Q: What chemical problem does this site on a PIG-L family deacetylase pose?

A: It mixes arginines and aspartates with a methionine and a tryptophan, so a binder must cover greasy side chains while accommodating charges of both signs. All structures and outcomes here are computed, and none is measured.

Q: The target sequence is: MSPSSLESMMGRRILLLSPHADDVAYSIGGIVARLSMRADLRLMTIFGYSGWALPQASCEKSADAISAEREREDRAYCARRWIDYDLLSCPDSFMMGYDKATELSLAATDDPRTEDVVNLIRNAVACRVPQVVLAPCGLGGHVDHQIVRIAADALHHIEVLYYEDVPYSSSLPLPELERQLAVQGLTPAMTADIEVVLESKCEDMWGYRSQTSASTISEMLLHAGRVGTGTARYAERLWRRLN

The starting binder is: MSEVDEKLREIKKLVRKYILLYGLDADEFEREMNELMEEVRRRLRSGEEDLEGARRKIEEFLERYIR

Backbone model:
Amino acid sequence: MSPSSLESMMGRRILLLSPHADDVAYSIGGIVARLSMRADLRLMTIFGYSGWALPQASCEKSADAISAEREREDRAYCARRWIDYDLLSCPDSFMMGYDKATELSLAATDDPRTEDVVNLIRNAVACRVPQVVLAPCGLGGHVDHQIVRIAADALHHIEVLYYEDVPYSSSLPLPELERQLAVQGLTPAMTADIEVVLESKCEDMWGYRSQTSASTISEMLLHAGRVGTGTARYAERLWRRLN
Amino acid sequence: MSEVDEKLREIKKLVRKYILLYGLDADEFEREMNELMEEVRRRLRSGEEDLEGARRKIEEFLERYIR
């Protein structure tokens, strides 16, 4: 029986797939905050070789230095939230030289990294034997998120739930996001109330000092608010494949 | 992964087992538990504490929340 509530996820071995350092904290940091201590959490960052950081954090730094800083930010987050950490140092879209338009529009099936990265993810997942995988839905663009989505779709005999990517999915008008989720054959799995942990999620996001700005926080808050319900003013949603 | 990190992982497993076995509400102790874990980390790193002593401290803390 697929999980339908946070309570049903307690005690489980859960693997969190993070395309880049920060994506899990941004996209599902509320769910993580509610599961911390209560579930066996592991976070796997896929594209750990990156040269991207906010201007004040990236000035005159090498890709190796920026990658190391982002790894430190991930590890600090994971330590605070009782998450075991795995890092794959796959080169991200920035290291491929993609501009923003390409990054948001290139299909993962056309990206030369996809086959190797999908295989690396599959092998790493097989090694960890998770009961549940949380993966990006990959909607709203960004080829790196789509590659991770393809890998998640290929996981058989493991329960996979898909989160709404922040940013990217969060940048789509809500009716369009929901239309695309439906076209992908994804149906609702749960809506998690994150209001009581919202402040601490913001604190976690600020821990990614090389990445997070006030606009990052505002984008997260807008999305969490718009997917909320009458009883959960701020929420994070998970989706499952229809079979 | 360091020996201290492995010991901390074992302590985290213990905490999770207590929460599930006794139905503890982790919201009641999350802040204090994190403070205790930082103290445990320091003492394990310095050698002032071994794994068994750390487990006992954690169990004593958690037992206060069993009804």

How do they meet?

A: The binder's first helix reaches the target's Asp40 and Asp84, and its second reaches Arg38 and Arg81. Both touch the target's Met37 and Trp82. Each mutant is compared with the working design, the best so far, and every mutation is in the binder.

Q: How would Lys12→Glu + Arg16→Gln + Asp27→Asn + Glu30→Arg change the interaction?

A: It is predicted to weaken it greatly, leaving no reliable pose. Arg16, Asp27 and Glu30 pair with the target's Asp40, Arg38 and Arg81, respectively, and neutralizing or reversing those charges plausibly undoes the match.

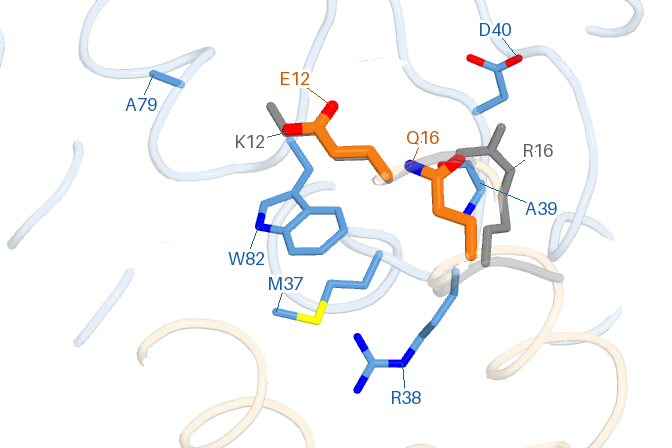
Arg16→Gln and Lys12→Glu, overlaid on the earlier pose near target Asp40 and Trp82, with old side chains gray, new ones orange and target residues blue. Here and below, any dashes link polar atoms that lie close in one sampled model; the text counts only contacts that most of the models share.

Q: Could Arg9→Glu + Lys12→His + Leu20→Ala + Glu30→Ser weaken it?

A: Yes, severely, by prediction, and the binder's placement becomes uncertain. Arg9 forms a salt bridge with the target's Asp84, which glutamate might repel, while serine cannot keep Glu30's charge pairing.

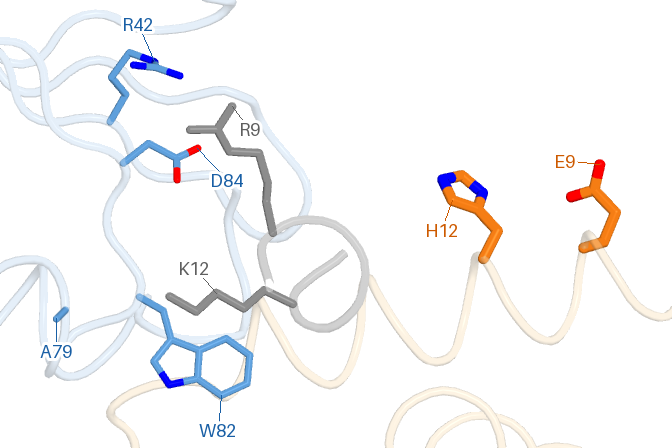
Arg9→Glu and Lys12→His, overlaid on the earlier pose near target Trp82 and Asp84.

Q: Does Arg9→Gln + Arg16→Lys + Ile19→Val + Glu30→Asp make a better or worse binder?

A: A much worse one in the model, with no dependable pose. Lys16 and Asp30 keep their charges but are shorter, so reach toward the target's Asp40 and Arg81 may matter, though no mutation is isolated.

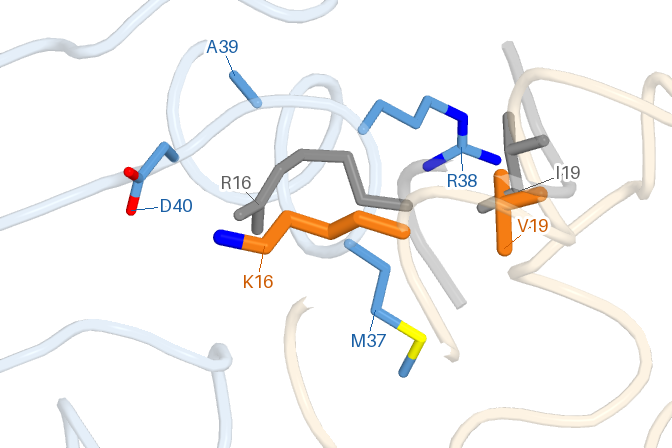
Arg16→Lys and Ile19→Val near target Met37, Arg38 and Asp40.

Q: Does Lys12→Glu + Val15→Gln + Arg16→Ala + Leu20→Met improve affinity?

A: No, predicted affinity is far poorer and the pose unresolved. Lys12 and Val15 lie against the target's Trp82, which may suit the replacements less well, and alanine cannot bridge to its Asp40.

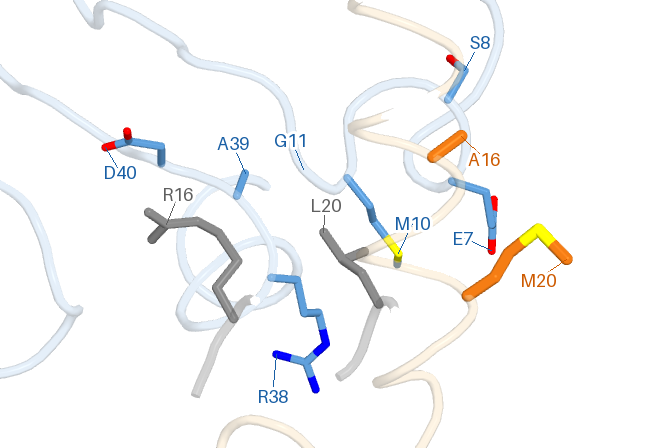
Arg16→Ala and Leu20→Met, overlaid on the earlier pose near target Gly11 and Asp40.

Q: Should Lys12→Arg be avoided?

A: No, it boosts predicted binding and enters the working design. Like lysine, arginine rests on the target's Trp82, but it adds a salt bridge to Asp84. Its longer reach and broad guanidinium group probably let it serve both.

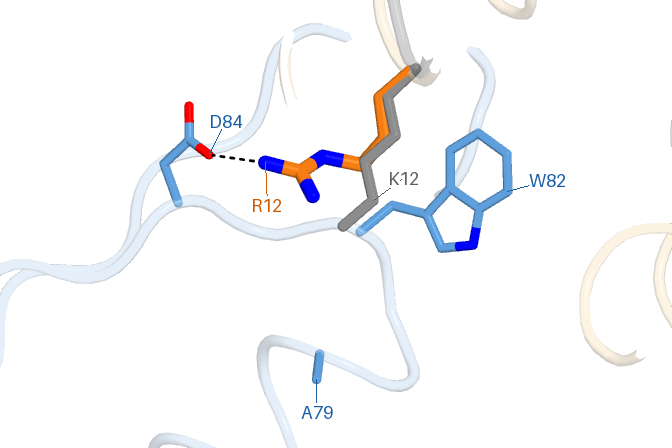
Lys12→Arg beside target Trp82 and Asp84.

Q: What is the expected effect of Ile19→Val?

A: Binding is expected to fall sharply. Ile19 sits against the target's Met37, whereas valine, one carbon smaller, only grazes Met37 and Arg38. Lost nonpolar contact is a likely cost in this setting.

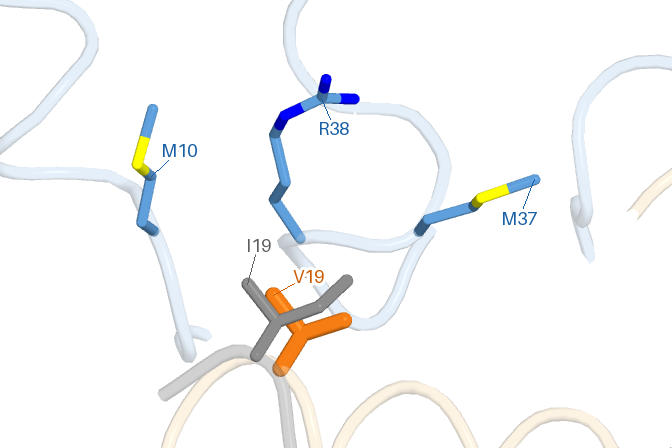
Ile19→Val near target Met37 and Arg38.

Q: How would Ile19→Leu + Leu20→Pro + Arg41→Val change the interaction?

A: It should weaken it greatly, and no trustworthy pose emerges. Ile19 and Leu20 touch the target's Met37 and Gly11, while Arg41 only brushes Ala79. Proline lacks a backbone NH and may distort the first helix.

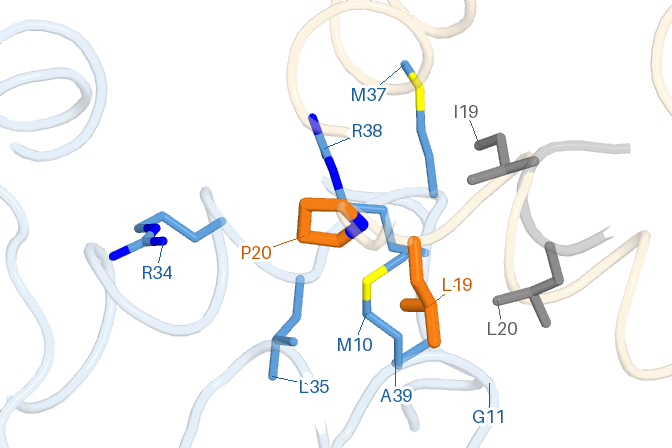
Ile19→Leu and Leu20→Pro, overlaid on the earlier pose near target Gly11 and Met37.

Q: Could Glu30→Ser + Asn34→Asp + Met37→Ile weaken it?

A: Yes, the predicted loss is large. The binder's Asp34 still hydrogen-bonds to the target's Trp82, and Ile37 still leans on it. Ser30, however, gives up salt bridges to the target's Arg38 and Arg81 and most contact with its Met37, making it the likeliest cause.

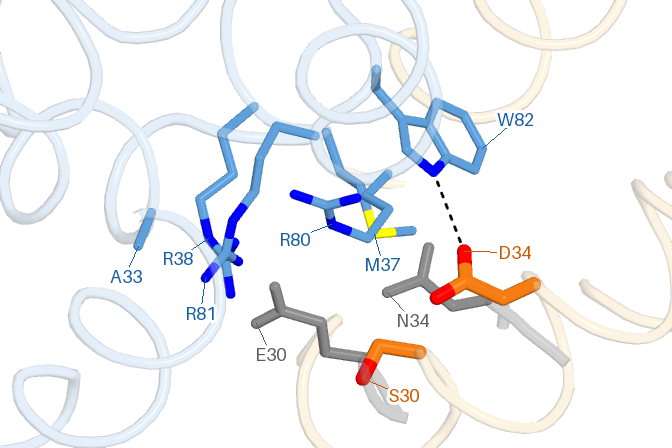
Glu30→Ser and Asn34→Asp near target Arg38, Arg81 and Trp82.

Q: Is the binder better or worse with Arg12→Glu + Ile19→Met + Ala26→Tyr?

A: Far worse, the model predicts, without settling on a pose. Glutamate puts negative charge where Arg12 pairs with the target's Asp84, and tyrosine may crowd the target's Arg38, which alanine already touches.

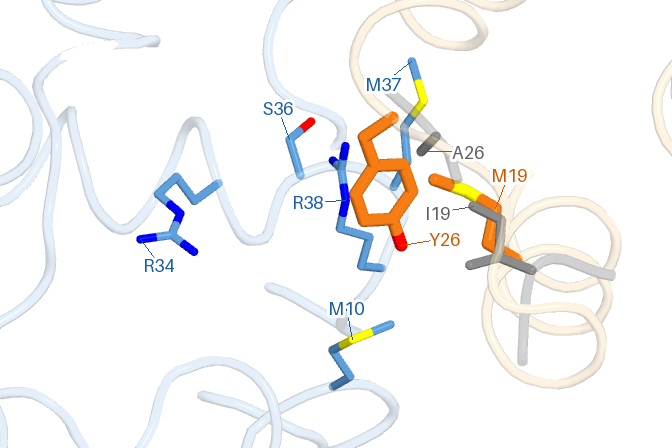
Ala26→Tyr and Ile19→Met, overlaid on the earlier pose near target Met37 and Arg38.

Q: Does Val15→Ala + Ala26→Val + Arg41→Glu give better affinity?

A: No, computed affinity is poorer. Ala15 still touches the target's Trp82 and Val26 gains its Met37, but Glu41 has no lasting contact. Arg16 slips off the target's Arg38 and Ala39, and Ile19 off its Met37, suggesting a shifted first helix.

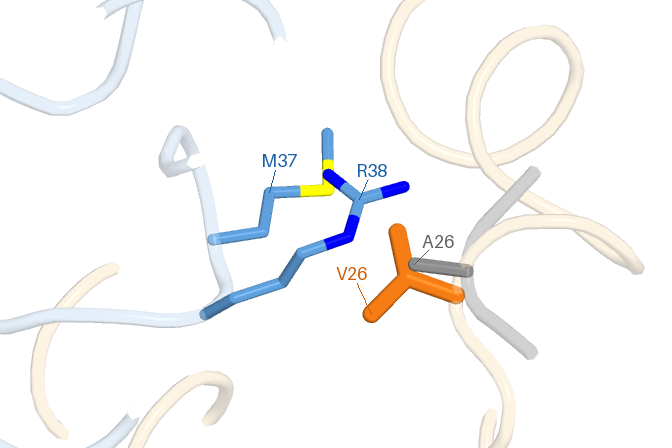
Ala26→Val beside target Met37 and Arg38.

Q: Should Arg9→Ala + Arg16→Gly + Ala26→Pro + Glu30→Arg be avoided?

A: Yes, predicted binding drops steeply. Ala9 and Gly16 surrender the salt bridges to the target's Asp84 and Asp40. Arg30 hydrogen-bonds to its Ser36 but faces the like charges of Arg38 and Arg81. New bridges from the binder's Asp5 and Asp25 apparently cannot compensate.

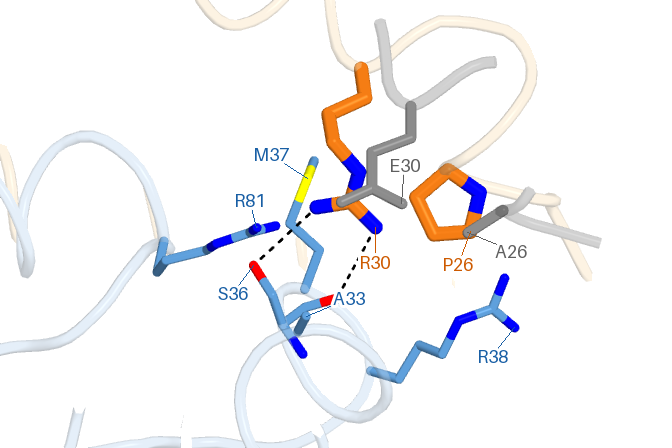
Glu30→Arg and Ala26→Pro near target Ser36, Arg38 and Arg81.

Q: What is the expected effect of Arg9→His + Ile19→Val + Leu51→Tyr?

A: It is expected to enhance binding, and this mutant becomes the working design. His9 trades a salt bridge for a hydrogen bond to the target's Asp84, and may relieve repulsion from its Arg42. Val19 and Leu20 now meet the target's Arg38, and Leu24 makes a backbone hydrogen bond to it, though Asp27's bridge goes. Tyr51 makes no steady contact. Since Val19 alone scores poorly, context evidently matters.

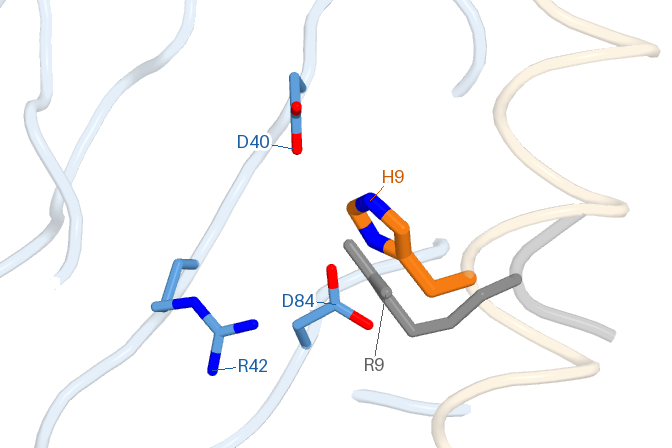
Arg9→His near target Arg42 and Asp84.

Q: How would Asp5→Tyr + Arg16→His + Glu30→Pro + Arg41→Met change the interaction?

A: A drastic weakening is predicted, with no clear pose. Histidine is probably too short and too weakly charged to replace Arg16 at the target's Asp40. Proline removes Glu30's bridge to Arg38 and may kink the second helix.

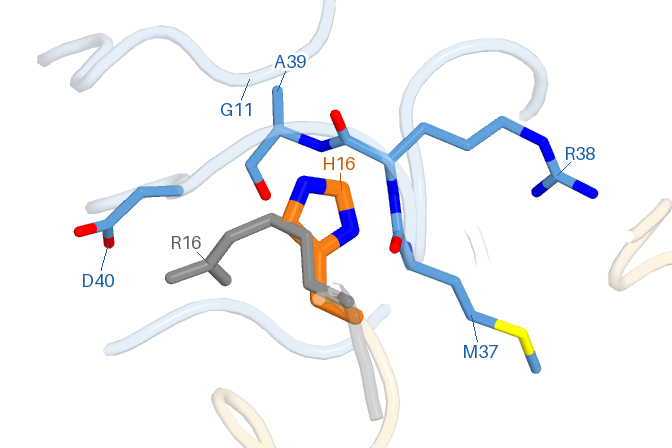
Arg16→His, overlaid on the earlier pose near target Arg38 and Asp40.

Q: Could Met33→Ala weaken it?

A: Yes, heavily, according to the prediction. Met33 spans the target's Met37 and Trp82, while alanine reaches only Trp82. Leu20, Leu24 and Glu30 lose the target's Arg38, although Asp27 regains it and Glu30 pairs with Arg81. The smaller side chain may loosen packing here.

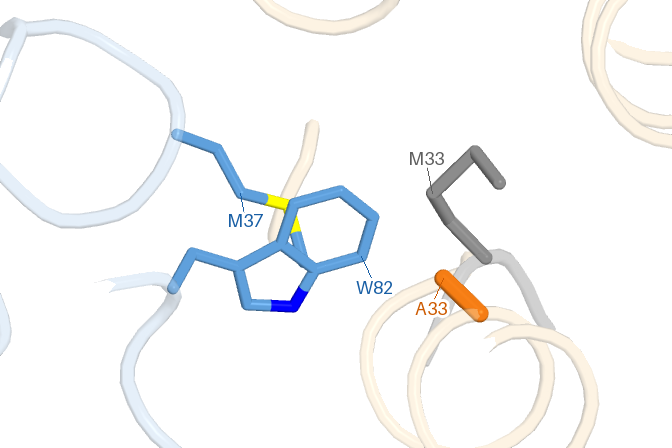
Met33→Ala beside target Met37 and Trp82.

Q: Does His9→Glu + Met33→His + Asn34→Glu + Met37→Ile make a better or worse binder?

A: A far worse one by prediction, with no credible placement. Glu9 would face the target's negative Asp84, and the other mutations all alter residues touching its Trp82, so blame cannot be apportioned.

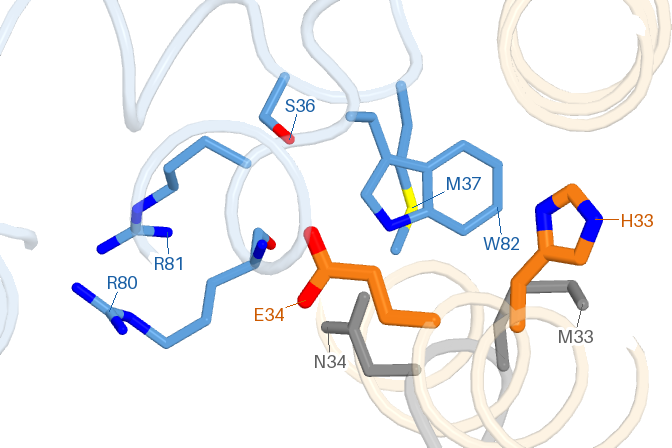
Met33→His and Asn34→Glu, overlaid on the earlier pose near target Met37 and Trp82.

Q: Does Arg12→Lys + Phe29→Pro + Met37→Trp raise affinity?

A: No, modelled affinity is much poorer and the pose is in doubt. Lysine gives up the arginine that pairs with the target's Asp84, proline may disrupt the second helix, and the binder's bulky Trp37 may crowd the target's Trp82.

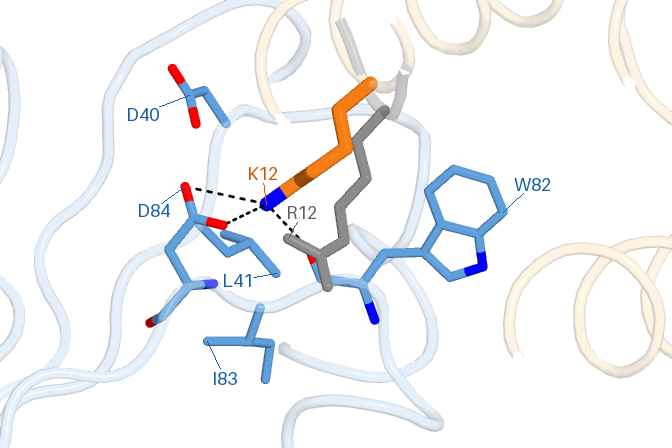
Arg12→Lys near target Trp82 and Asp84.

Q: Should Leu8→Ile + Leu21→Glu + Met33→Ala + Arg45→Glu be avoided?

A: No, predicted binding improves, and all are kept. Ala33 again touches only the target's Trp82, and contacts shift much as with Met33→Ala alone, but Arg12 adds a hydrogen bond to the target's Ile83 backbone. Ile8, Glu21 and Glu45 make no steady target contact. They might act through helix packing or overall charge, but the contacts do not fully explain the reversal.

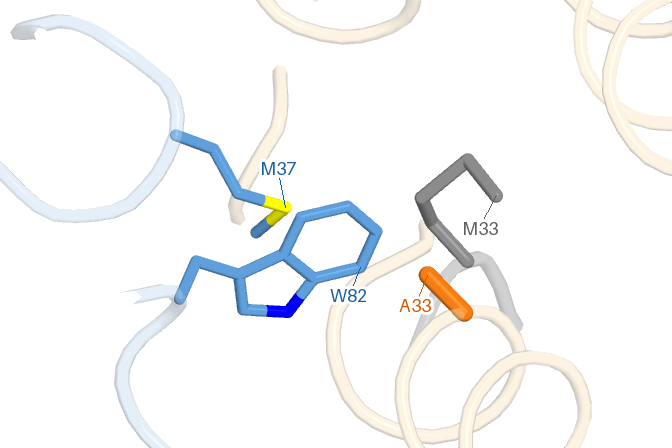
Met33→Ala next to target Met37 and Trp82.

Q: Which design is best overall?

A: This last mutant, predicted to bind far better than the start, with a confidently modelled interface. It carries Leu8→Ile + Arg9→His + Lys12→Arg + Ile19→Val + Leu21→Glu + Met33→Ala + Arg45→Glu + Leu51→Tyr.

Its sequence is: MSEVDEKIHEIRKLVRKYVLEYGLDADEFEREANELMEEVRRRLESGEEDYEGARRKIEEFLERYIR

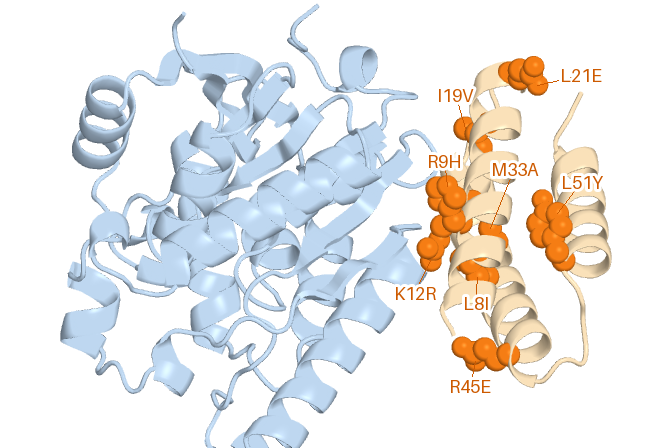
The final complex, with the target pale blue, the binder pale orange and side chains that differ from the start as orange spheres.

Q: What does this target want from a binder?

A: On the first helix, the predictions favor arginine at 12, reaching the target's Trp82 and Asp84, arginine at 16 for Asp40, and a hydrogen-bonding side chain such as His9 beside Asp84. On the second, they favor acidic residues at 27 and 30 facing the target's Arg38 and Arg81, and a small Ala26 against its Met37. The binder's nonpolar Val15, Ala33 and Met37 surround the target's Trp82, while Asn34 hydrogen-bonds to it.

The predictions disfavor acids at 9 or 12, replacing Arg16 or Glu30, and prolines in the contacting helices, though that evidence comes from combined mutations. Trimming position 19 or 33 is predicted to be costly alone and appears acceptable only alongside other changes.